Student: The target is a cupin domain-containing protein from Pseudomonadota: MAIPHTHPGQPVDIAAAVAAGALSATALFKSRDLEVIRLLIPAGKGLPPHRVPGEITVQCVSGQIEIGLDGESAQLAPGQLLYLTGDAMHSVLAITDACALVTIALQAPSTVL

The starting binder is an antibody Fv, numbered sequentially along each chain: VH: QVQLVQSGAELKKPGSSVKVSCKASGYTFTSYSMNWVKQAPGQGLEWIGRIKTKYGTTHYNQDFKDKATLTVDKSTNTAYMELSSLRSEDTAVYYCARFLVEFLADWGQGTLVTVSS VL: DIQMTQSPSTLSASVGDRVTITCKASENIYGYLSWYQQKPGKAPKLLIYGASTLQTGVPSRFSGSGSGTDFTLTISSLQPDDFATYYCGQLRRKHYTFGQGTKVEVK

A model of the two together, with the target as the first chain:
């Protein structure tokens, strides 16, 4: 089920149950400067290696997550966070059913607001 | 575009050593590990090891830890693999390849090393 | 080490055939599987990573599926350019390992 984006000042629930079978990526909001995504990841599923232009953070909310990096990996347990520079290649794997919060710093376009 | 250009074929005698080079261009050399892969004649692919190009940190396949030495020269964007105490079973094509987390995206053209008496 | 076993070792096929190659890992590698194509005298070329994601520039007739220990590479309609040897590889856990290869040749 798609949920509407939150608004400035309006709280949104992060925690949610992991549905069997498929990874769920839900944008909680996207502003000019930030996008925040909740990932719900069944055990054994994840995102293959990819990159985004801006810096990102990955925060483990529940479960256990492995982040693949260049020749290394990082384990995230609830309460842990890491960040990556722009264009850093990485992958995501849920070792157990997991919930993660991903924050993406968006590069402002060359337009005047 | 990404290119990995390896040094030319080598004919070596048993007991000698060889150093294969792999010059990288078209990407930020220090942002990606370089991996080396062996392919003996008519055989499959065998991973030798990787080197993190930024700091020179290495990780080897145990079967090659006493055979191969990986190094880099960041000033020339070049990776090297040295094979020591060459024997006939070291006859193979050796590839360098750029590592992207869990796969080898870009490969050099290969360097044939032949070890014969 | 994680052993990667491909089937079949050799496959004879005609242009237009649907080709299926399997790869089995000796232990759970989740989706950490990549597929490579190699033509005689040439370096391997990446086709698929993350079990199912096509590398840029790879024709859509190639697809990958599977997770855990059992993986499949499919060519939906074989083209003349597709006669080659195919390797699966896991490059994430322990020593990186490849399958022994599957040669796809003209029937």
């Amino acid at each position: 089920m798609a949920i509407p984006h939150t608004h400035p000042g309006q709280p949104v629930d992060i925690a949610a149950a992991v549905a069997a079978g498929a990874l769920s990526a839900t944008a909680l909001f996207k502003s000019r400067d930030l996008e925040v995504i909740r990932l719900l990841i069944p055990a054994g599923k994840g995102l293959p290696p990819h990159r985004v232009p801006g810096e990102i953070t990955v925060q483990c909310v529940s479960g256990q997550i492995e982040i693949g990096l260049d020749g290394e990996s990082a384990q995230l347990a609830p309460g842990q966070l890491l960040y990556l520079t722009g264009d850093a290649m990485h992958s995501v794997l849920a070792i157990t059913d997991a919930c993660a919060l991903v924050t993406i710093a968006l590069q402002a376009p060359s337009t005047v607001l | 575009q990404v290119q990995l250009v390896q040094s030319g074929a080598e004919l070596k005698k048993p007991g000698s050593s060889v150093k294969v080079s792999c010059k990288a261009s078209g990407y930020t050399f220090t942002s990606y590990s370089m991996n080396w892969v062996k392919q003996a004649p008519g055989q499959g692919l065998e991973w030798i090891g990787r080197i993190k190009t930024k700091y020179g940190t290495t990780h080897y396949n145990q079967d090659f830890k006493d055979k191969a030495t990986l190094t880099v020269d960041k000033s020339t964007n070049t990776a090297y693999m040295e094979l020591s105490s060459l024997r006939s079973e070291d006859t193979a094509v050796y590839y360098c390849a750029r590592f992207l987390v869990e796969f080898l995206a870009d490969w050099g053209q290969g360097t044939l090393v032949t070890v014969s008496s | 080490d994680i052993q990667m076993t491909q089937s079949p070792s050799t496959l004879s096929a005609s242009v237009g055939d649907r080709v299926t190659i399997t790869c089995k890992a000796s232990e759970n590698i989740y989706g950490y599987l990549s597929w490579y194509q190699q033509k005689p005298g040439k370096a391997p070329k990446l086709l698929i990573y993350g079990a199912s994601t096509l590398q840029t520039g790879v024709p859509s007739r190639f697809s990958g599926s599977g997770s855990g220990t059992d993986f499949t590479l499919t060519i939906s309609s074989l083209q003349p350019d597709d006669f080659a040897t195919y390797y699966c590889g896991q490059l994430r856990r322990k020593h990186y390992t490849f399958g022994q290869g599957t040669k796809v040749e003209v029937k």

Where do they meet?

Tutor: The target offers strand residues, including Glu66, Glu72 and Leu93, and loop residues, including Pro48, Pro49, Asp70, Gly71 and Met89. Nothing here is measured: structures and outcomes alike are computed predictions. Each step alters the template, meaning the best design so far.

Student: Heavy-chain Val101, in CDR-H3, nestles against the target's Pro49, Gly68, Leu69, Met89 and His90. Does threonine in its place strengthen predicted binding?

Tutor: No, predicted binding weakens greatly, and the complex can no longer be placed reliably. Threonine is about valine's size, so its hydroxyl probably suits this largely nonpolar patch poorly.

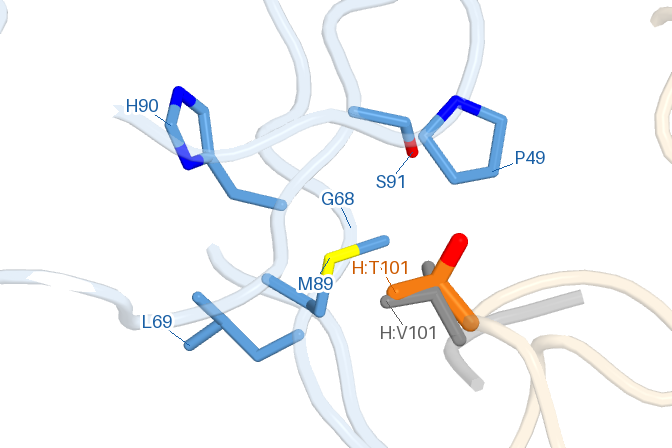
Threonine (orange) in place of heavy-chain Val101 (gray), with target residues in blue, including Pro49, Met89 and His90. Only one of the repeated predictions is pictured each time, with dashes for its possible hydrogen bonds; some don't hold up in repeat predictions, and the text doesn't count them.

Student: Take tyrosine in place of both heavy-chain Glu102, which rests on target Pro49, and light-chain Thr53, which grazes target Pro48. Is the prediction stronger, weaker or unchanged?

Tutor: Stronger, and both changes enter the template. Heavy-chain Tyr102 keeps the Pro49 contact, while light-chain Tyr53 settles against Pro48. Aromatic rings pair well with proline, but neither change can be credited alone.

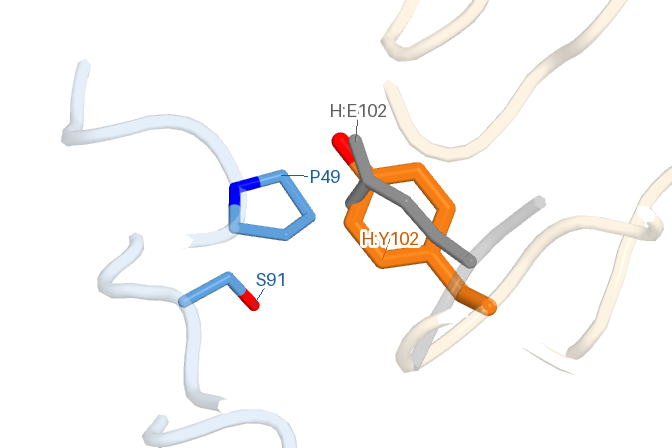
Tyrosine in place of heavy-chain Glu102, with target Pro49 and Ser91.

Student: Heavy-chain Phe99 lies against target Gly71. How does leucine there affect predicted binding?

Tutor: It boosts it, so leucine stays. Leucine only brushes target Asp70 and Gly71. Heavy-chain Lys52 gains contact with Asp70, while contacts with target Glu72 and Glu66 are lost. A smaller side chain may let its neighbors settle, but the contacts don't clearly explain the gain.

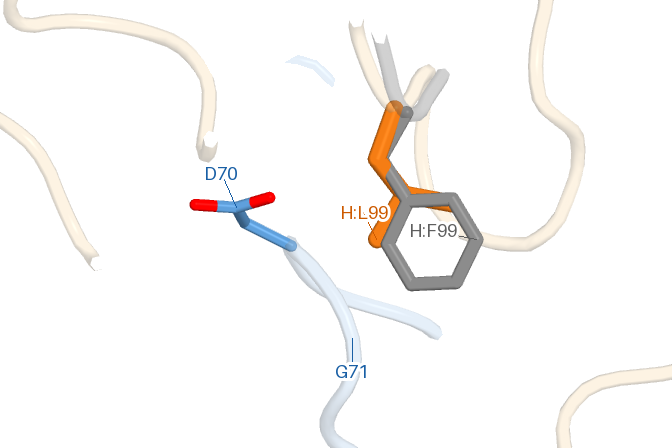
Leucine in place of heavy-chain Phe99, with target Asp70 and Gly71.

Student: Heavy-chain Tyr32, in CDR-H1, hydrogen-bonds to target Arg51 and touches Met89. Is methionine there expected to bind better than the template?

Tutor: No, the two come out about level. Methionine merely skims the target's Arg51, Asp70 and Met89, suggesting that tyrosine's contacts contribute little.

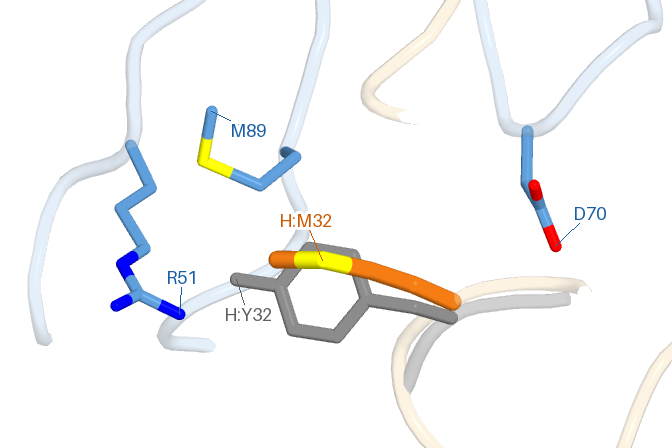
Methionine in place of heavy-chain Tyr32, with target Arg51, Asp70 and Met89.

Student: How would you class arginine in place of heavy-chain Tyr102, which leans on target Pro49?

Tutor: No real change in predicted binding. Arginine hydrogen-bonds to target Ser73 and the Glu72 backbone, while heavy-chain Arg50 loses hold of target Gly71. Gains and losses may cancel.

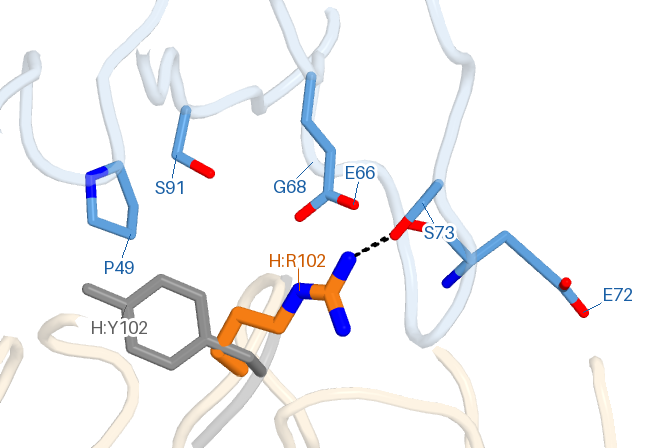
Arginine in place of heavy-chain Tyr102, with target Pro49, Glu72 and Ser73.

Student: Heavy-chain Ser33 hydrogen-bonds to target Asp70 through both backbone and side chain. What does asparagine in its place do?

Tutor: It erodes predicted binding. Asparagine bonds only to the Asp70 backbone, and heavy-chain Lys52 loses its grip on that residue. The larger side chain probably disturbs a close fit.

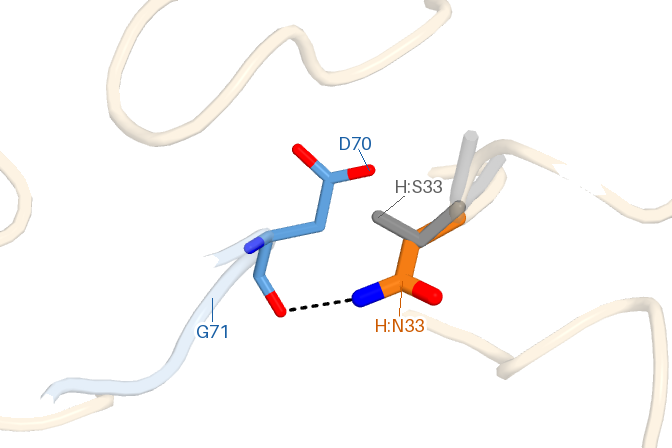
Asparagine in place of heavy-chain Ser33, with target Asp70 and Gly71.

Student: Light-chain Tyr32, in CDR-L1, sits against target Leu93. Does serine there improve predicted binding?

Tutor: No, it roughly matches the template. Serine makes no lasting contact with the target, so the ring seems dispensable.

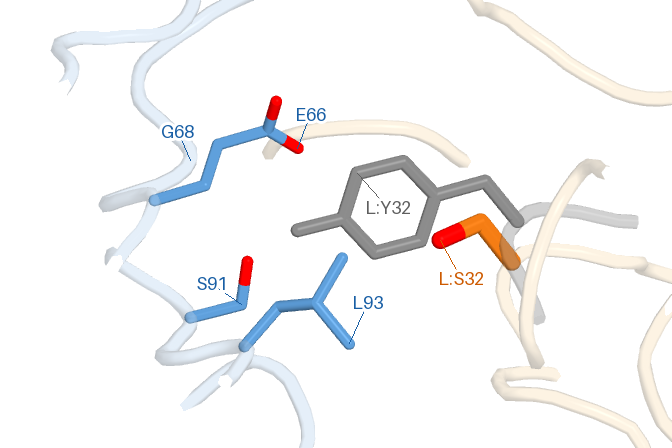
Serine in place of light-chain Tyr32, with target Glu66 and Leu93.

Student: Now aspartate in place of heavy-chain Ser33, the hydrogen-bond partner of target Asp70. Stronger, weaker or the same?

Tutor: Much weaker, by prediction. The backbone hydrogen bond survives, but a negative charge now sits beside Asp70. Repulsion likely adds to the size problem suggested by asparagine.

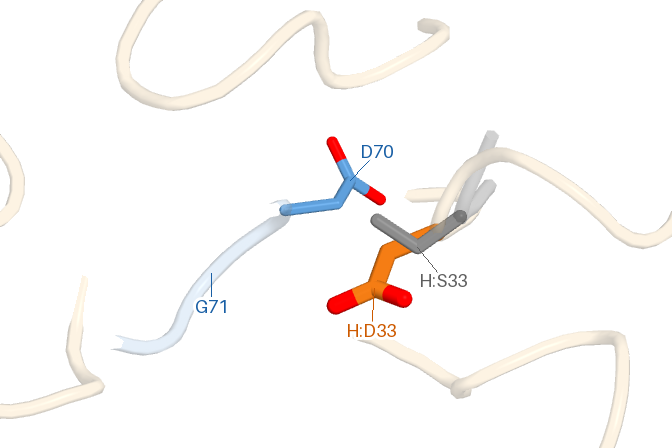
Aspartate in place of heavy-chain Ser33, with target Asp70 and Gly71.

Student: What comes of valine in place of light-chain Tyr32, with its ring on target Leu93?

Tutor: It leaves predicted binding about as is. Like serine, valine finds no consistent partner, so neither polarity nor greasiness seems decisive here.

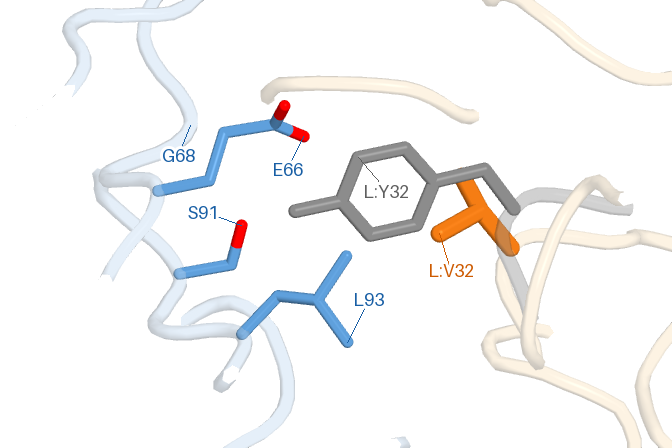
Valine in place of light-chain Tyr32, with target Glu66 and Leu93.

Student: Heavy-chain Tyr32 still contacts the target's Arg51 and Met89. Does phenylalanine in its place bring stronger predicted binding?

Tutor: No, it is on a par with the template. The ring stays on Met89 without the bond to Arg51, further evidence that the hydroxyl is optional.

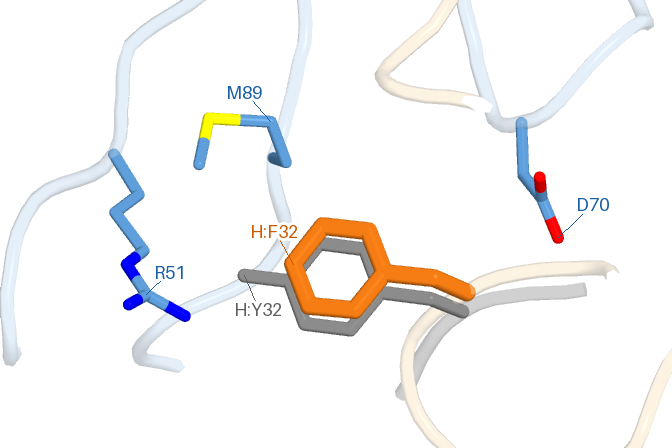
Phenylalanine in place of heavy-chain Tyr32, with target Arg51 and Met89.

Student: Where does aspartate in place of heavy-chain Tyr102, against target Pro49, fall: better, worse or level?

Tutor: About level in the predictions. Aspartate hardly reaches Pro49, so a ring seems unnecessary here. That hints that light-chain Tyr53 drove the earlier paired gain, though it is never tested alone.

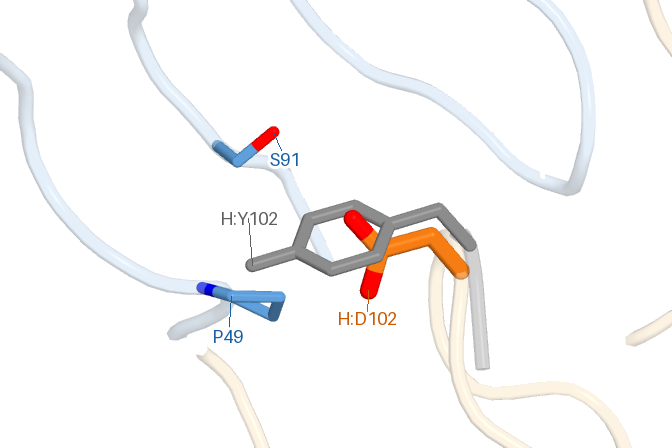
Aspartate in place of heavy-chain Tyr102, with target Pro49 and Ser91.

Student: Light-chain Arg92, in CDR-L3, forms a salt bridge with target Glu66. What is the effect of serine there?

Tutor: Predicted binding stays much the same. Serine loses touch with the target, but light-chain Tyr32 picks up a hydrogen bond to Glu66, which may compensate.

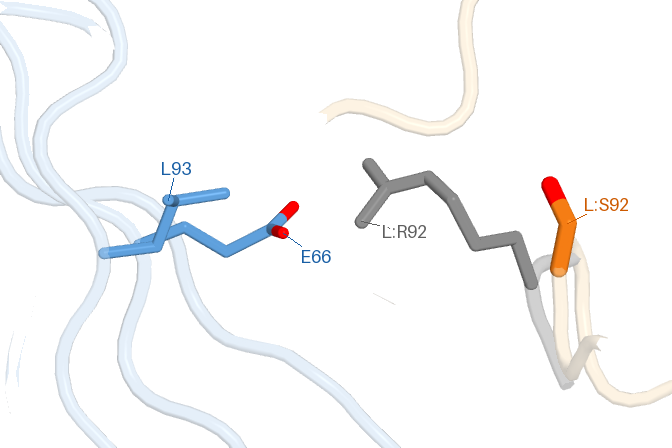
Serine in place of light-chain Arg92, with target Glu66 and Leu93.

Student: Light-chain Lys94 lies along target Glu72 and forms a salt bridge with it. Is tyrosine there predicted to bind more strongly?

Tutor: No, about equally. Tyrosine keeps the contact without the charge pairing, so this salt bridge also looks replaceable.

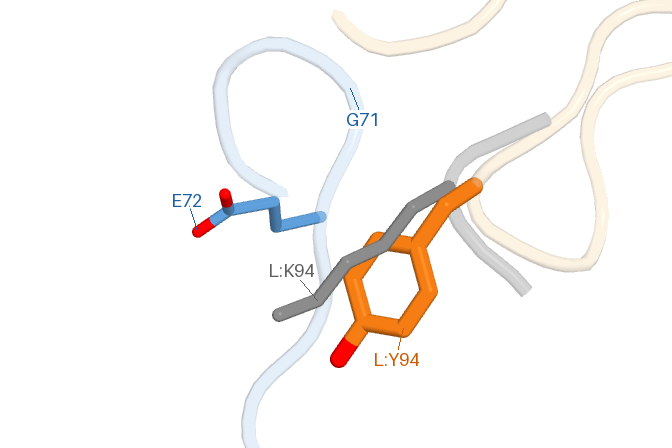
Tyrosine in place of light-chain Lys94, with target Gly71 and Glu72.

Student: Light-chain Tyr49, a framework residue, presses on target Pro49. Is aspartate in its place stronger, weaker or no different?

Tutor: Weaker, in the model. Aspartate holds no stable contact with the target. A short, charged side chain is probably a poor substitute for a ring covering proline.

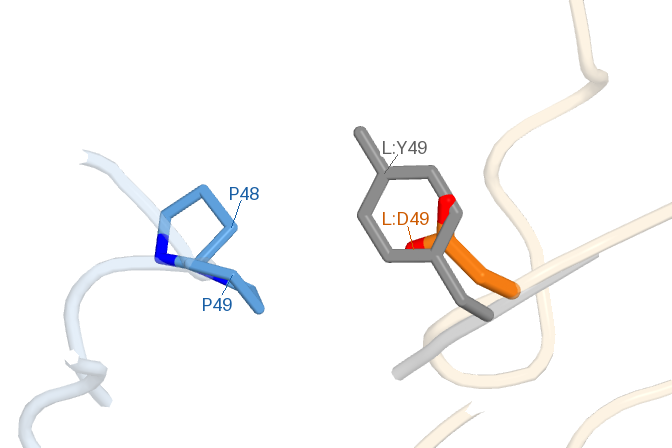
Aspartate in place of light-chain Tyr49, with target Pro48 and Pro49.

Student: How does tryptophan in place of heavy-chain Tyr102, next to target Pro49, alter things?

Tutor: It reduces predicted binding. Tryptophan leaves Pro49 to lie against the target's Gly68 and Ser73 and hydrogen-bond to Ser91. Since arginine also shifts without penalty, the bulky, rigid double ring may be the trouble.

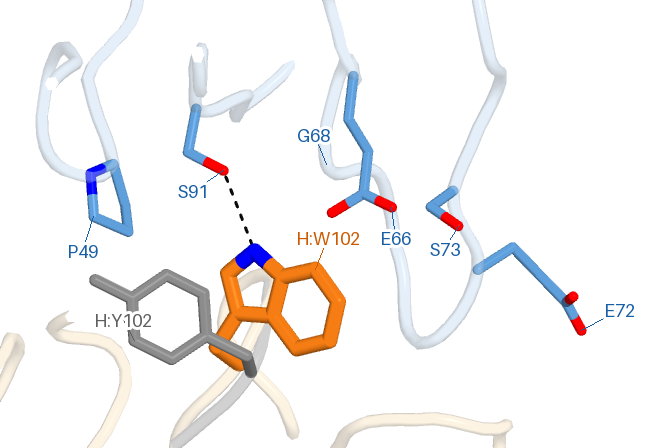
Tryptophan in place of heavy-chain Tyr102, with target Pro49, Gly68, Ser73 and Ser91.

Student: Light-chain Tyr96, in CDR-L3, has no persistent contact with the target. Does phenylalanine there strengthen predicted binding?

Tutor: Yes, stronger binding is predicted, and the change is kept. Phenylalanine makes no lasting target contact either. Light-chain Tyr32 regains its bond to target Glu66, but that also happens in steps that bring no gain. The contacts leave this unexplained; the effect may be indirect, through packing within the antibody.

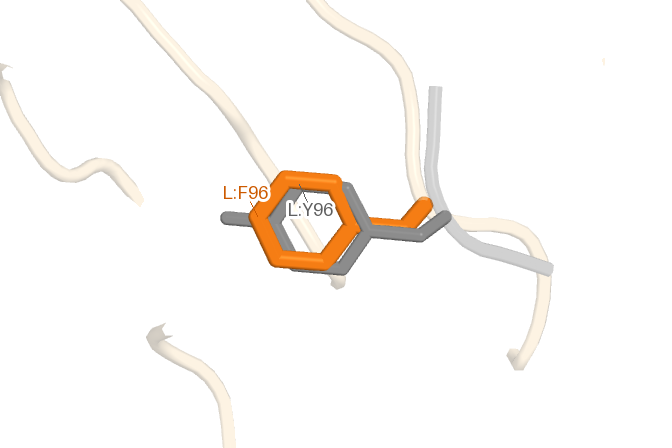
Phenylalanine in place of light-chain Tyr96, with no target residue near enough to be drawn.

Student: Which design comes out best overall?

Tutor: The one carrying heavy-chain Leu99 and Tyr102 with light-chain Tyr53 and Phe96: VH: QVQLVQSGAELKKPGSSVKVSCKASGYTFTSYSMNWVKQAPGQGLEWIGRIKTKYGTTHYNQDFKDKATLTVDKSTNTAYMELSSLRSEDTAVYYCARLLVYFLADWGQGTLVTVSS VL: DIQMTQSPSTLSASVGDRVTITCKASENIYGYLSWYQQKPGKAPKLLIYGASYLQTGVPSRFSGSGSGTDFTLTISSLQPDDFATYYCGQLRRKHFTFGQGTKVEVK

It is predicted to bind far better than the starting design, and its interface is modelled with confidence.

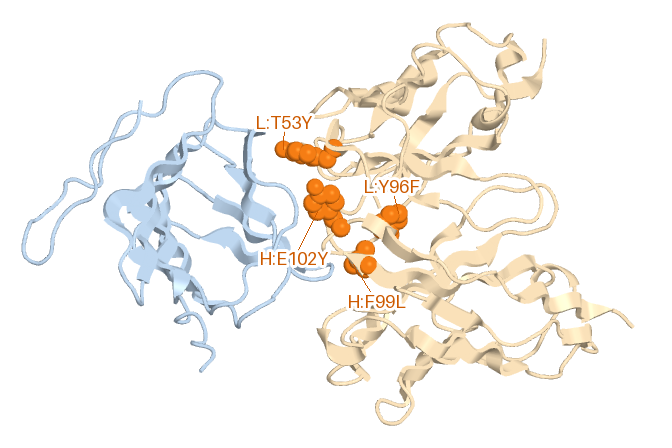
The whole final complex, with the target pale blue, the binder pale orange and side chains that differ from the start as orange spheres.

Student: So what does this target want from a binder?

Tutor: The predictions favor nonpolar valine at heavy-chain 101, against the target's Pro49 and Met89, and a small, uncharged serine at heavy-chain 33, bonding to target Asp70. They favor a ring at light-chain 49 over target Pro49, and possibly another at light-chain 53 over Pro48. Leucine at heavy-chain 99 and phenylalanine at light-chain 96 help for less clear reasons.

Position 32 on either chain tolerates the changes tried, as do light-chain 92 and 94, each taken singly. Heavy-chain 102 accepts either charge, but tryptophan is disfavored. The predictions also argue against a hydroxyl at heavy-chain 101, aspartate at light-chain 49, and extra bulk or, especially, negative charge at heavy-chain 33.